Designing an antibody Fv against nitrogen regulatory protein P-II

The target is nitrogen regulatory protein P-II from the Terrabacteria group, whose residues appear without a prefix: MAENMKALFVIVNAGFSEQIVEVAQKHGARGATVIPARGTGKKFVKVLGIQYEPEREILLSVVEDEIAHKIAADVKENYGKATPTNGLCFILPVSDYLFKD

The starting Fv, numbered sequentially along its heavy (H:) and light (L:) chains, is: VH: QVQLVQSGAEVKKPGSSVKVSCKASGGSSNIYMTSWVRQAPGQGLEYLGYILPVIDLDYYNEKFKGRVTITADKSTSTAYMELSSLRSEDTAVYYCARKVLIVPPGKPEPAVWGQGTMVTVSS VL: DVVMTQSPLSLPVTLGQPASISCRSSQSLLSRMGNNSLNWFQQRPGQSPRRLIYKGSIRASGVPDRFSGSGSGTDFTLKISRVEAEDVGVYYCMQDLRFPFTFGQGTKLEIK

The two are predicted to dock like this:
């Protein structure tokens, strides 16, 4: 069980991470970290000198693989690119992370 | 116990660029955030930006718009910060700091700072 | 940007006496997870900053228990129950709820 843990990243537009925390908790996530993301980096649109990069929030949670996929499916179905949340999920292995208890 | 070792002090002329390296050793996690912070002489701390290499994301304080580039080389566990179009007010000690983003529940969150890199911009 | 305001900016303290540093933010730092996104750092003379407290009240590894953090929302306090000689330095609060992350101005602690 602990050997099949994954790092789930959910990237959403700013102000929408609360909904994703609720989704994660619904499927059994026991904790999450929210990382604010906003900047003027290389992704600026320079048409007329106007900056177009929106504010984002990154939710990070470490969950069992089954739970990670349930959360990702929920996000893709209900909070995806066609919604104001504009959610995008990454599921990555956590080979160096030790889960206690 | 992660240690961060930064590249050495630099003296630069206005209008040039500087690239500071930050090499991590002793860590085992591949999910971390590297931040860059600076401190002008006798002044407080100022946040420049961060990189999250595992998902290839970098973000910058708008104050440094277009002048700061943060990169990472995952194979060498090294992060870089480049500041272009240098001005005299960019004279500062530049710090990298690393935060491990995944820890077991109830464990302390590891965070470490590099030793700092003095960048002096003078004509 | 979230403005972080420290008080006092200079803090002379007698050895063995308590010290208290205030940090006030222009916006609430209470995260959606119910934690305060407030950090305290110590910078001894000539050294890099060192994290003392994160999430408002949790001591970082290796930090003596004479350091404690309290507060919530917009008002936070760092307390040192008994100041020791090695506590000389500058103390910064920092918020990490809203990007860009911002620091207070610093509080210089000196032994008088």
């Amino acid at each position: 069980m602990a050997e099949n843990m994954k790092a789930l990243f959910v990237i959403v537009n700013a102000g929408f991470s609360e909904q994703i925390v609720e989704v994660a908790q619904k499927h059994g996530a026991r904790g999450a970290t929210v990382i604010p993301a906003r900047g003027t980096g290389k992704k600026f649109v320079k048409v007329l000198g106007i900056q177009y990069e929106p504010e984002r929030e990154i939710l990070l949670s470490v969950v069992e693989d089954e739970i990670a996929h349930k959360i990702a499916a929920d996000v893709k179905e209900n909070y995806g690119k066609a919604t104001p949340t504009n959610g995008l999920c990454f599921i990555l292995p956590v080979s160096d992370y030790l889960f206690k208890d | 116990q992660v240690q961060l070792v930064q590249s050495g002090a630099e003296v630069k002329k206005p209008g040039s660029s500087v690239k500071v390296s930050c090499k991590a050793s002793g860590g085992s996690s591949n999910i971390y955030m590297t931040s860059w912070v600076r401190q002008a002489p006798g002044q407080g701390l100022e946040y420049l930006g961060y990189i999250l290499p595992v998902i290839d994301l970098d973000y910058y304080n708008e104050k440094f718009k277009g002048r700061v580039t943060i990169t990472a080389d995952k194979s060498t566990s090294t992060a870089y910060m480049e500041l272009s179009s240098l001005r005299s007010e960019d004279t500062a000690v530049y710090y990298c700091a690393r935060k491990v983003l995944i820890v077991p529940p109830g464990k302390p969150e590891p965070a470490v700072w590099g030793q700092g890199t003095m960048v002096t911009v003078s004509s | 940007d979230v403005v972080m305001t420290q008080s006092p900016l200079s803090l002379p303290v007698t050895l063995g006496q308590p010290a208290s540093i205030s940090c006030r933010s222009s916006q609430s730092l209470l995260s959606r997870m119910g934690n305060n996104s407030l950090n305290w750092f110590q910078q001894r003379p000539g050294q890099s900053p060192r994290r003392l407290i994160y999430k408002g009240s949790i001591r970082a590894s290796g930090v003596p228990d004479r350091f404690s953090g309290s507060g919530s929302g917009t008002d936070f306090t760092l307390k040192i129950s008994r100041v020791e000689a090695e506590d000389v330095g500058v103390y910064y609060c920092m918020q990490d709820l809203r990007f860009p992350f911002t620091f207070g101005q610093g509080t210089k602690l000196e032994i008088k």

Every structure and binding verdict here comes from a computed prediction of the interface, not from measurement.

Design 1. H:Asp58Asn/L:Phe101Met ranks about level with the starting Fv, which remains the baseline, the best design so far. In CDR-H2, aspartate only grazes Lys42, and neutral asparagine finds no lasting partner. In CDR-L3, methionine rests against Pro36 as phenylalanine does, suggesting that this nonpolar contact does not require an aromatic ring.

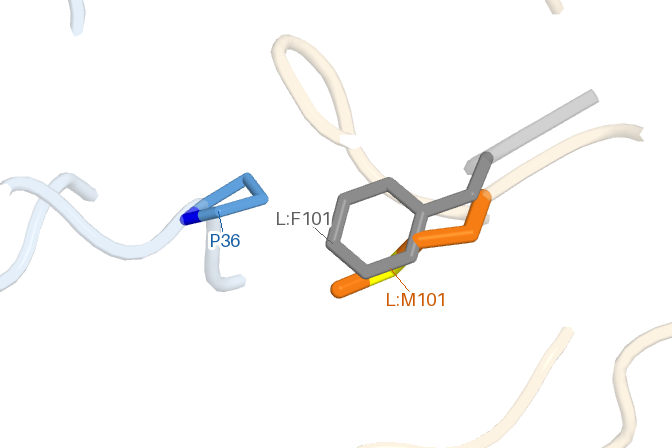
L:Phe101Met beside Pro36, with the old side chain in gray, the new one in orange and target residues in blue. These views use one predicted model apiece and draw its polar contacts as dashes; the text follows the consensus of the predictions, so the two can differ.

Design 2. H:Ser28Val/L:Phe99Leu is a better predicted binder and becomes the baseline. In CDR-L3, leucine keeps phenylalanine's contacts with Pro36 and Arg38, adds Ala37, and hydrogen-bonds to Arg38 through its own backbone. Position H:28 in CDR-H1 stays at the fringe. Elsewhere, L:Met33 gains Val34, while H:Ile55 loses Phe90 and H:Tyr59 loses Ala37. The smaller leucine may let its loop settle closer to the target strand, though neither swap is tested alone.

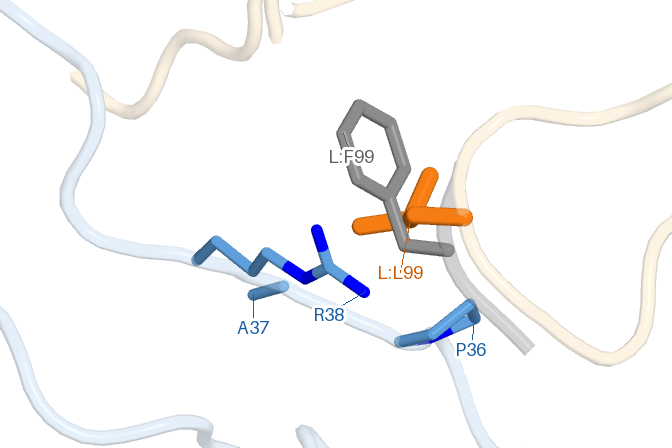
L:Phe99Leu with Pro36, Ala37 and Arg38.

Design 3. H:Leu101Tyr is predicted to be tolerated, without gain, so leucine stays. This CDR-H3 residue lies against Ile35 and Leu60, and tyrosine keeps both while reaching Thr33. The strand surface seems to have room for a ring but no need of one.

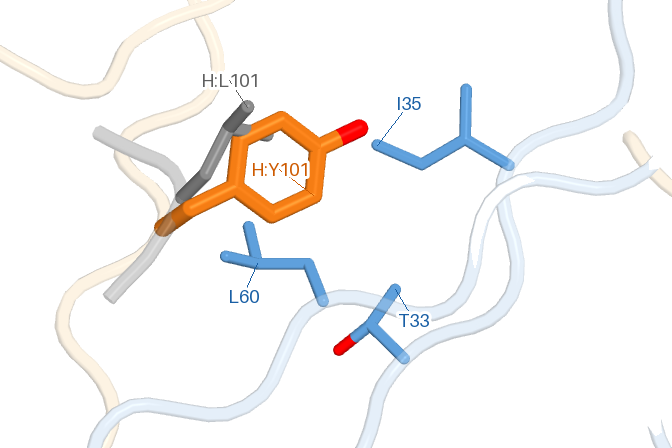
H:Leu101Tyr among Thr33, Ile35 and Leu60.

Design 4. H:Ser29Gly leaves the ranking essentially unchanged and is not kept. Serine in CDR-H1 leans on Tyr97, whereas glycine merely brushes it and Ser95. A new hydrogen bond from the H:Asn30 backbone to Ser95 and a salt bridge from L:Arg32 to Glu57 may offset the loss.

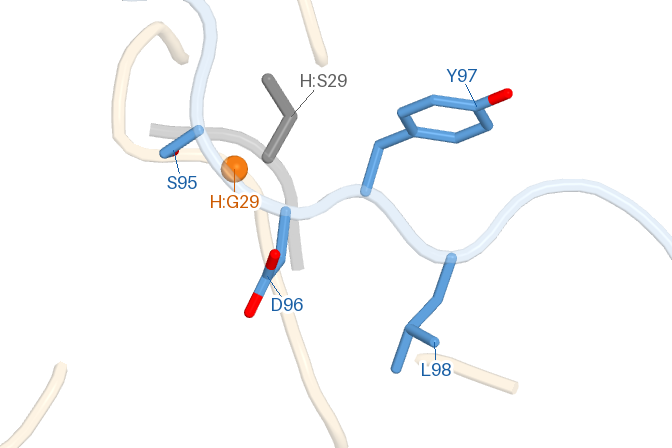
H:Ser29Gly near Ser95, Asp96, Tyr97 and Leu98.

Design 5. With H:Pro104Lys, the Fv is about as likely to bind, by the model, and the baseline stands. This CDR-H3 proline has no stable contact, and lysine only skims Leu98, so its charge appears unused. Framework residue H:Glu62 forms a salt bridge with Arg38, while L:Leu99 loses its packing against that arginine.

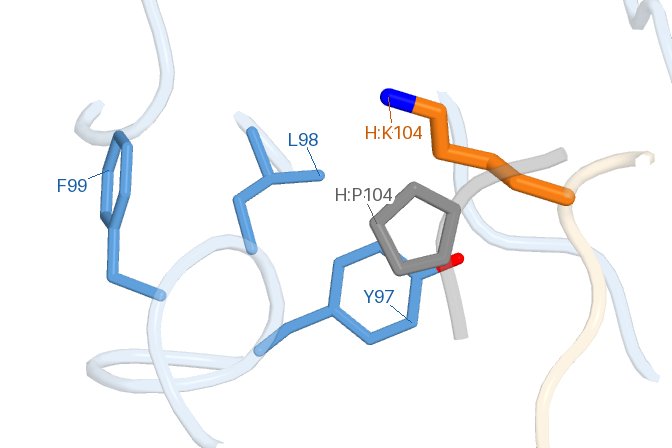
H:Pro104Lys alongside Tyr97, Leu98 and Phe99.

Design 6. H:Val28His/H:Tyr50Gln ranks lower and is dropped. H:Tyr50 in CDR-H2 hydrogen-bonds to the Pro36 backbone, which the shorter, more flexible glutamine hardly reaches. H:Ile55 also trades Phe9 for Phe90. Because H:28 is peripheral with either side chain, the missing hydrogen bond is the likelier cause, though the pairing leaves this open.

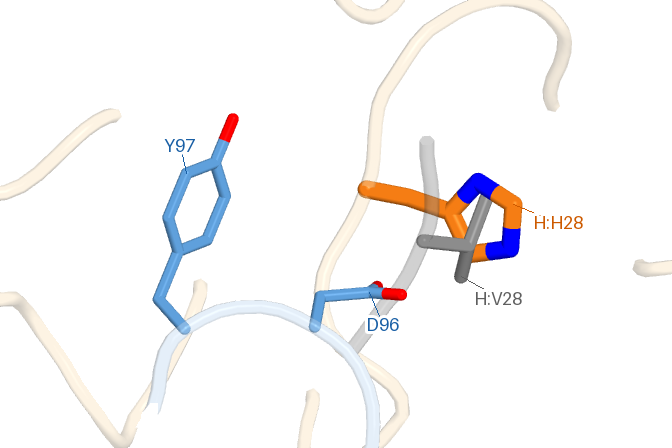
H:Val28His near Asp96 and Tyr97.

Design 7. H:Tyr50Val/L:Leu99Ile is a far poorer predicted binder and is discarded. Valine cannot supply the hydrogen bond to Pro36 and makes no steady contact. The Fv shifts, and L:Ile99 leaves the Pro36–Arg38 stretch to touch Thr33 and pair backbones with Val34. H:Val54 loses Phe9, and H:Leu101 loses Ile35. Either the missing tyrosine or isoleucine's branching close to the backbone could unsettle the pose.

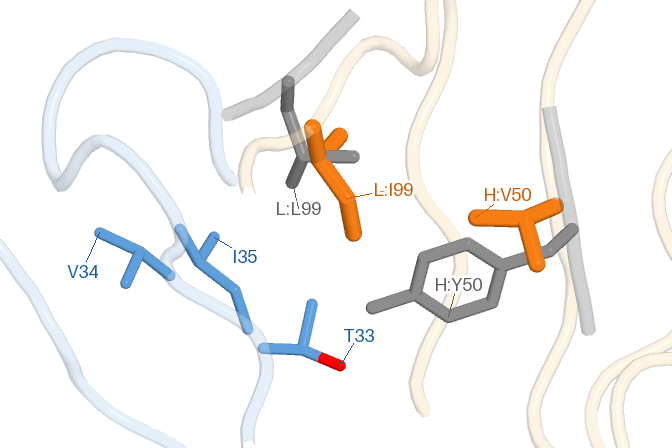
H:Tyr50Val/L:Leu99Ile by Thr33, Val34 and Ile35, with the old binder overlaid on the new pose.

Design 8. H:Val54Trp is predicted to be neutral, and valine is retained. In CDR-H2, valine nestles against Phe9 and Leu92, while the much larger tryptophan only glances off Leu92. Bulk apparently buys no extra packing here, and a salt bridge gained between H:Glu62 and Arg38 may compensate.

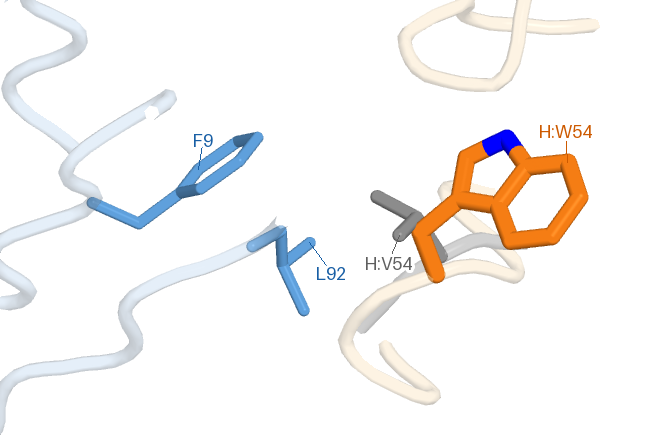
H:Val54Trp with Phe9 and Leu92.

Design 9. H:Val100Leu/L:Arg32His ranks alongside the baseline and is not adopted. Either side chain at H:100 in CDR-H3 scarcely meets Tyr97. In CDR-L1, histidine keeps arginine's contact with Glu18 but loses Gly15, including the hydrogen bond to its backbone. That bond may be dispensable, or balanced by a new one from the H:Val28 backbone to Ser95.

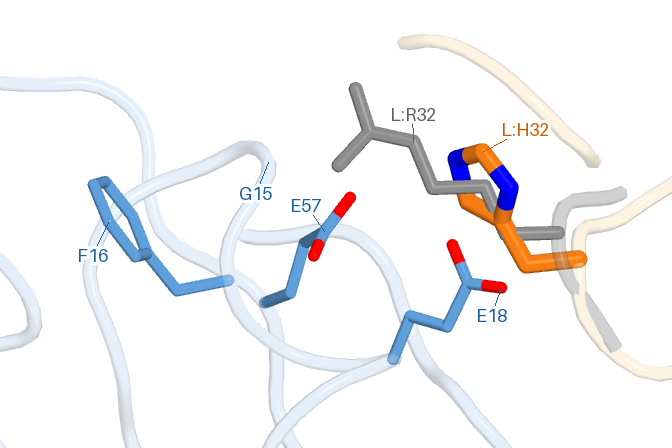
L:Arg32His among Gly15, Phe16, Glu18 and Glu57.

Design 10. H:Tyr59Arg makes the Fv less likely to bind, by the model, so tyrosine stays. This CDR-H2 ring lies against Arg38, whereas arginine hydrogen-bonds to the Ala37 backbone and touches Val45. The pose moves, and despite new contacts elsewhere, L:Leu99 loses Pro36 and its hydrogen bond to Arg38. Repulsion between the two arginines plausibly drives the shift.

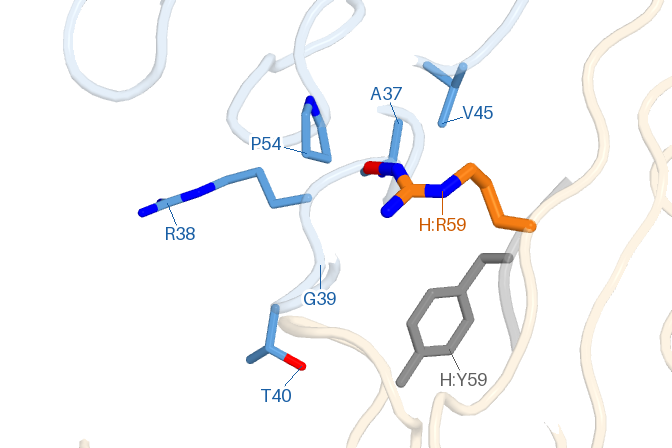
H:Tyr59Arg near Ala37, Arg38 and Val45.

Design 11. H:Asn30Ser/H:Tyr50Phe ranks far lower and is set aside. In the baseline, H:Asn30 of CDR-H1 lightly touches Pro93 and Ser95, and H:Tyr50 bonds to Pro36 through the hydroxyl that phenylalanine lacks. Losing that group may matter, but the new complex cannot be modelled reliably, so its contacts offer no explanation.

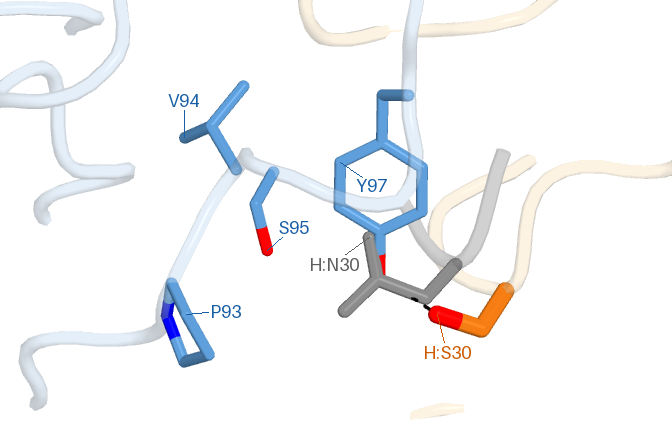
H:Asn30Ser with Pro93, Val94, Ser95 and Tyr97.

Design 12. H:Gly27Met is a comparable predicted binder, and the baseline holds. Neither residue at this CDR-H1 position engages the target steadily, so the added side chain probably has nothing to grip. L:Arg32 gains a salt bridge with Glu57, without evident benefit.

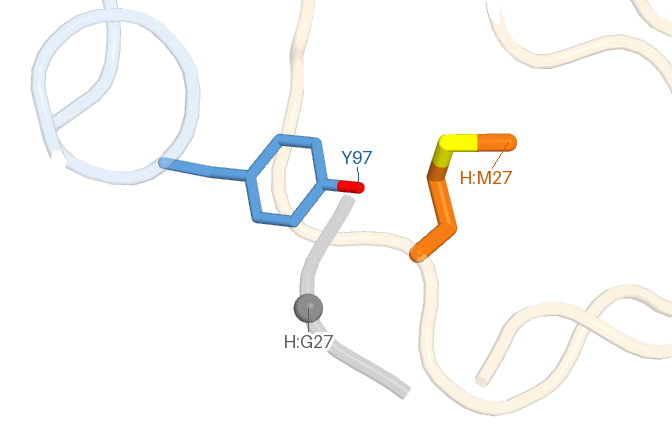
H:Gly27Met shown with Tyr97.

Design 13. L:Leu99Asp is predicted to be severely damaging and is rejected. Aspartate still touches Pro36 but loses the packing against Ala37 and Arg38, along with the backbone hydrogen bond. An acid near Arg38 might look attractive, yet no salt bridge appears. The site seems to need nonpolar bulk, and partly burying an unpaired charge is costly.

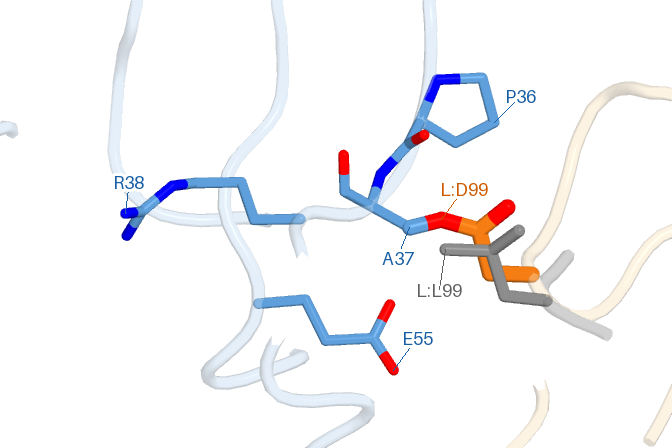
L:Leu99Asp beside Pro36, Ala37, Arg38 and Glu55.

Design 14. H:Ile31Leu/H:Leu57Ile ranks higher and becomes the baseline. In CDR-H1, H:Leu31 keeps isoleucine's contact with Phe9 and adds Ala7 and Leu98. In CDR-H2, H:57 meets Ile58 either way. H:Ile55 also gains Ile58, H:Ile102 gains Ser61, and the H:Leu101 backbone hydrogen-bonds to Thr33. Both swaps change branching at constant size, suggesting a closer fit to the hydrophobic strands, although their contributions cannot be separated.

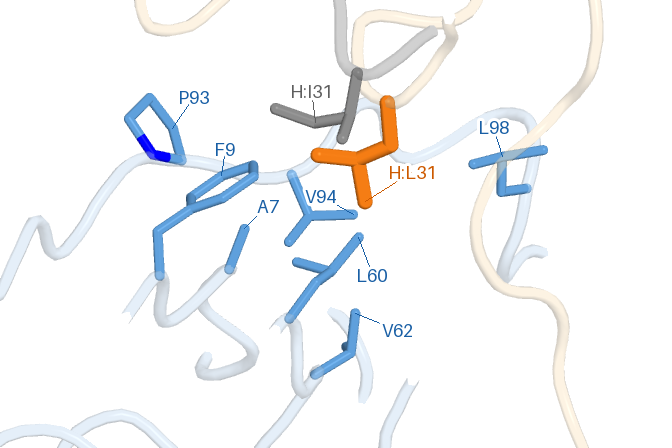
H:Ile31Leu amid target residues including Ala7, Phe9 and Leu98.

Design 15. H:Leu52Ile is predicted to be advantageous and is kept. Both side chains at this CDR-H2 position press against Ile35, so the local contacts do not explain the gain. A salt bridge appears between L:Arg98 in CDR-L3 and Glu55, perhaps through a subtle change in how the Fv sits.

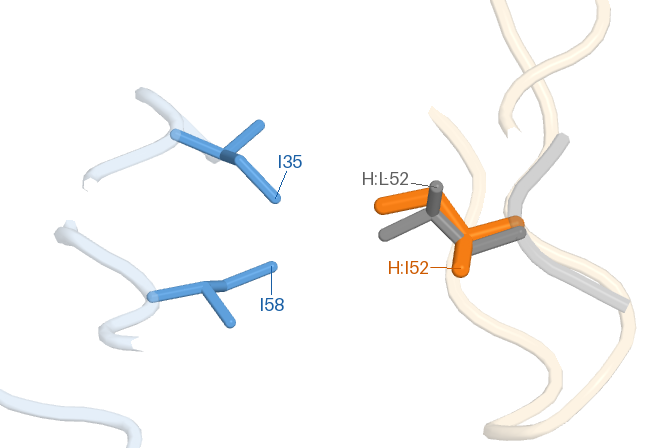
H:Leu52Ile with Ile35 and Ile58.

Design 15 is the best overall and a far better predicted binder than the start. It carries H:Ser28Val/H:Ile31Leu/H:Leu52Ile/H:Leu57Ile/L:Phe99Leu, and its interface is modelled with confidence. Its sequence is: VH: QVQLVQSGAEVKKPGSSVKVSCKASGGVSNLYMTSWVRQAPGQGLEYLGYIIPVIDIDYYNEKFKGRVTITADKSTSTAYMELSSLRSEDTAVYYCARKVLIVPPGKPEPAVWGQGTMVTVSS VL: DVVMTQSPLSLPVTLGQPASISCRSSQSLLSRMGNNSLNWFQQRPGQSPRRLIYKGSIRASGVPDRFSGSGSGTDFTLKISRVEAEDVGVYYCMQDLRLPFTFGQGTKLEIK

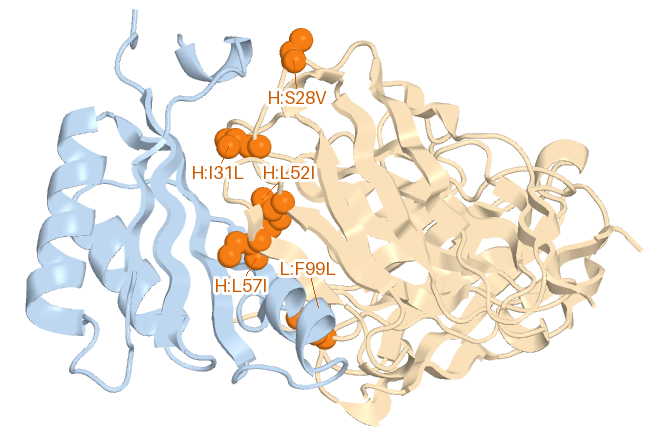
The final complex, with the target in pale blue, the binder in pale orange and side chains that differ from the start as orange spheres.

For this target, the predictions favor medium-sized aliphatic side chains across the hydrophobic strands. H:Leu31, H:Val54 and H:Ile55 cover Phe9, H:Ile57 meets Ile58, H:Ile52 and H:Leu101 share Ile35, and H:Ile102 covers Leu60 and Val62. Shape seems to count for more than bulk, since large aromatics at H:54 and H:101 bring no gain.

Along Pro36–Arg38, they favor leucine at L:99 and tyrosine at H:59 and probably H:50. Every design replacing H:Tyr50 ranks lower, though each includes a second swap. Polar contacts complete the modelled interface: H:Asn30 hydrogen-bonds to Pro93 and Ser95, while H:Glu62, L:Arg32 and L:Arg98 form salt bridges with Arg38, Glu57 and Glu55, respectively. An added salt bridge does not reliably raise the ranking, however. The predictions argue against aspartate at L:99, arginine at H:59, and giving up the hydrogen bond from H:Tyr50 to the Pro36 backbone.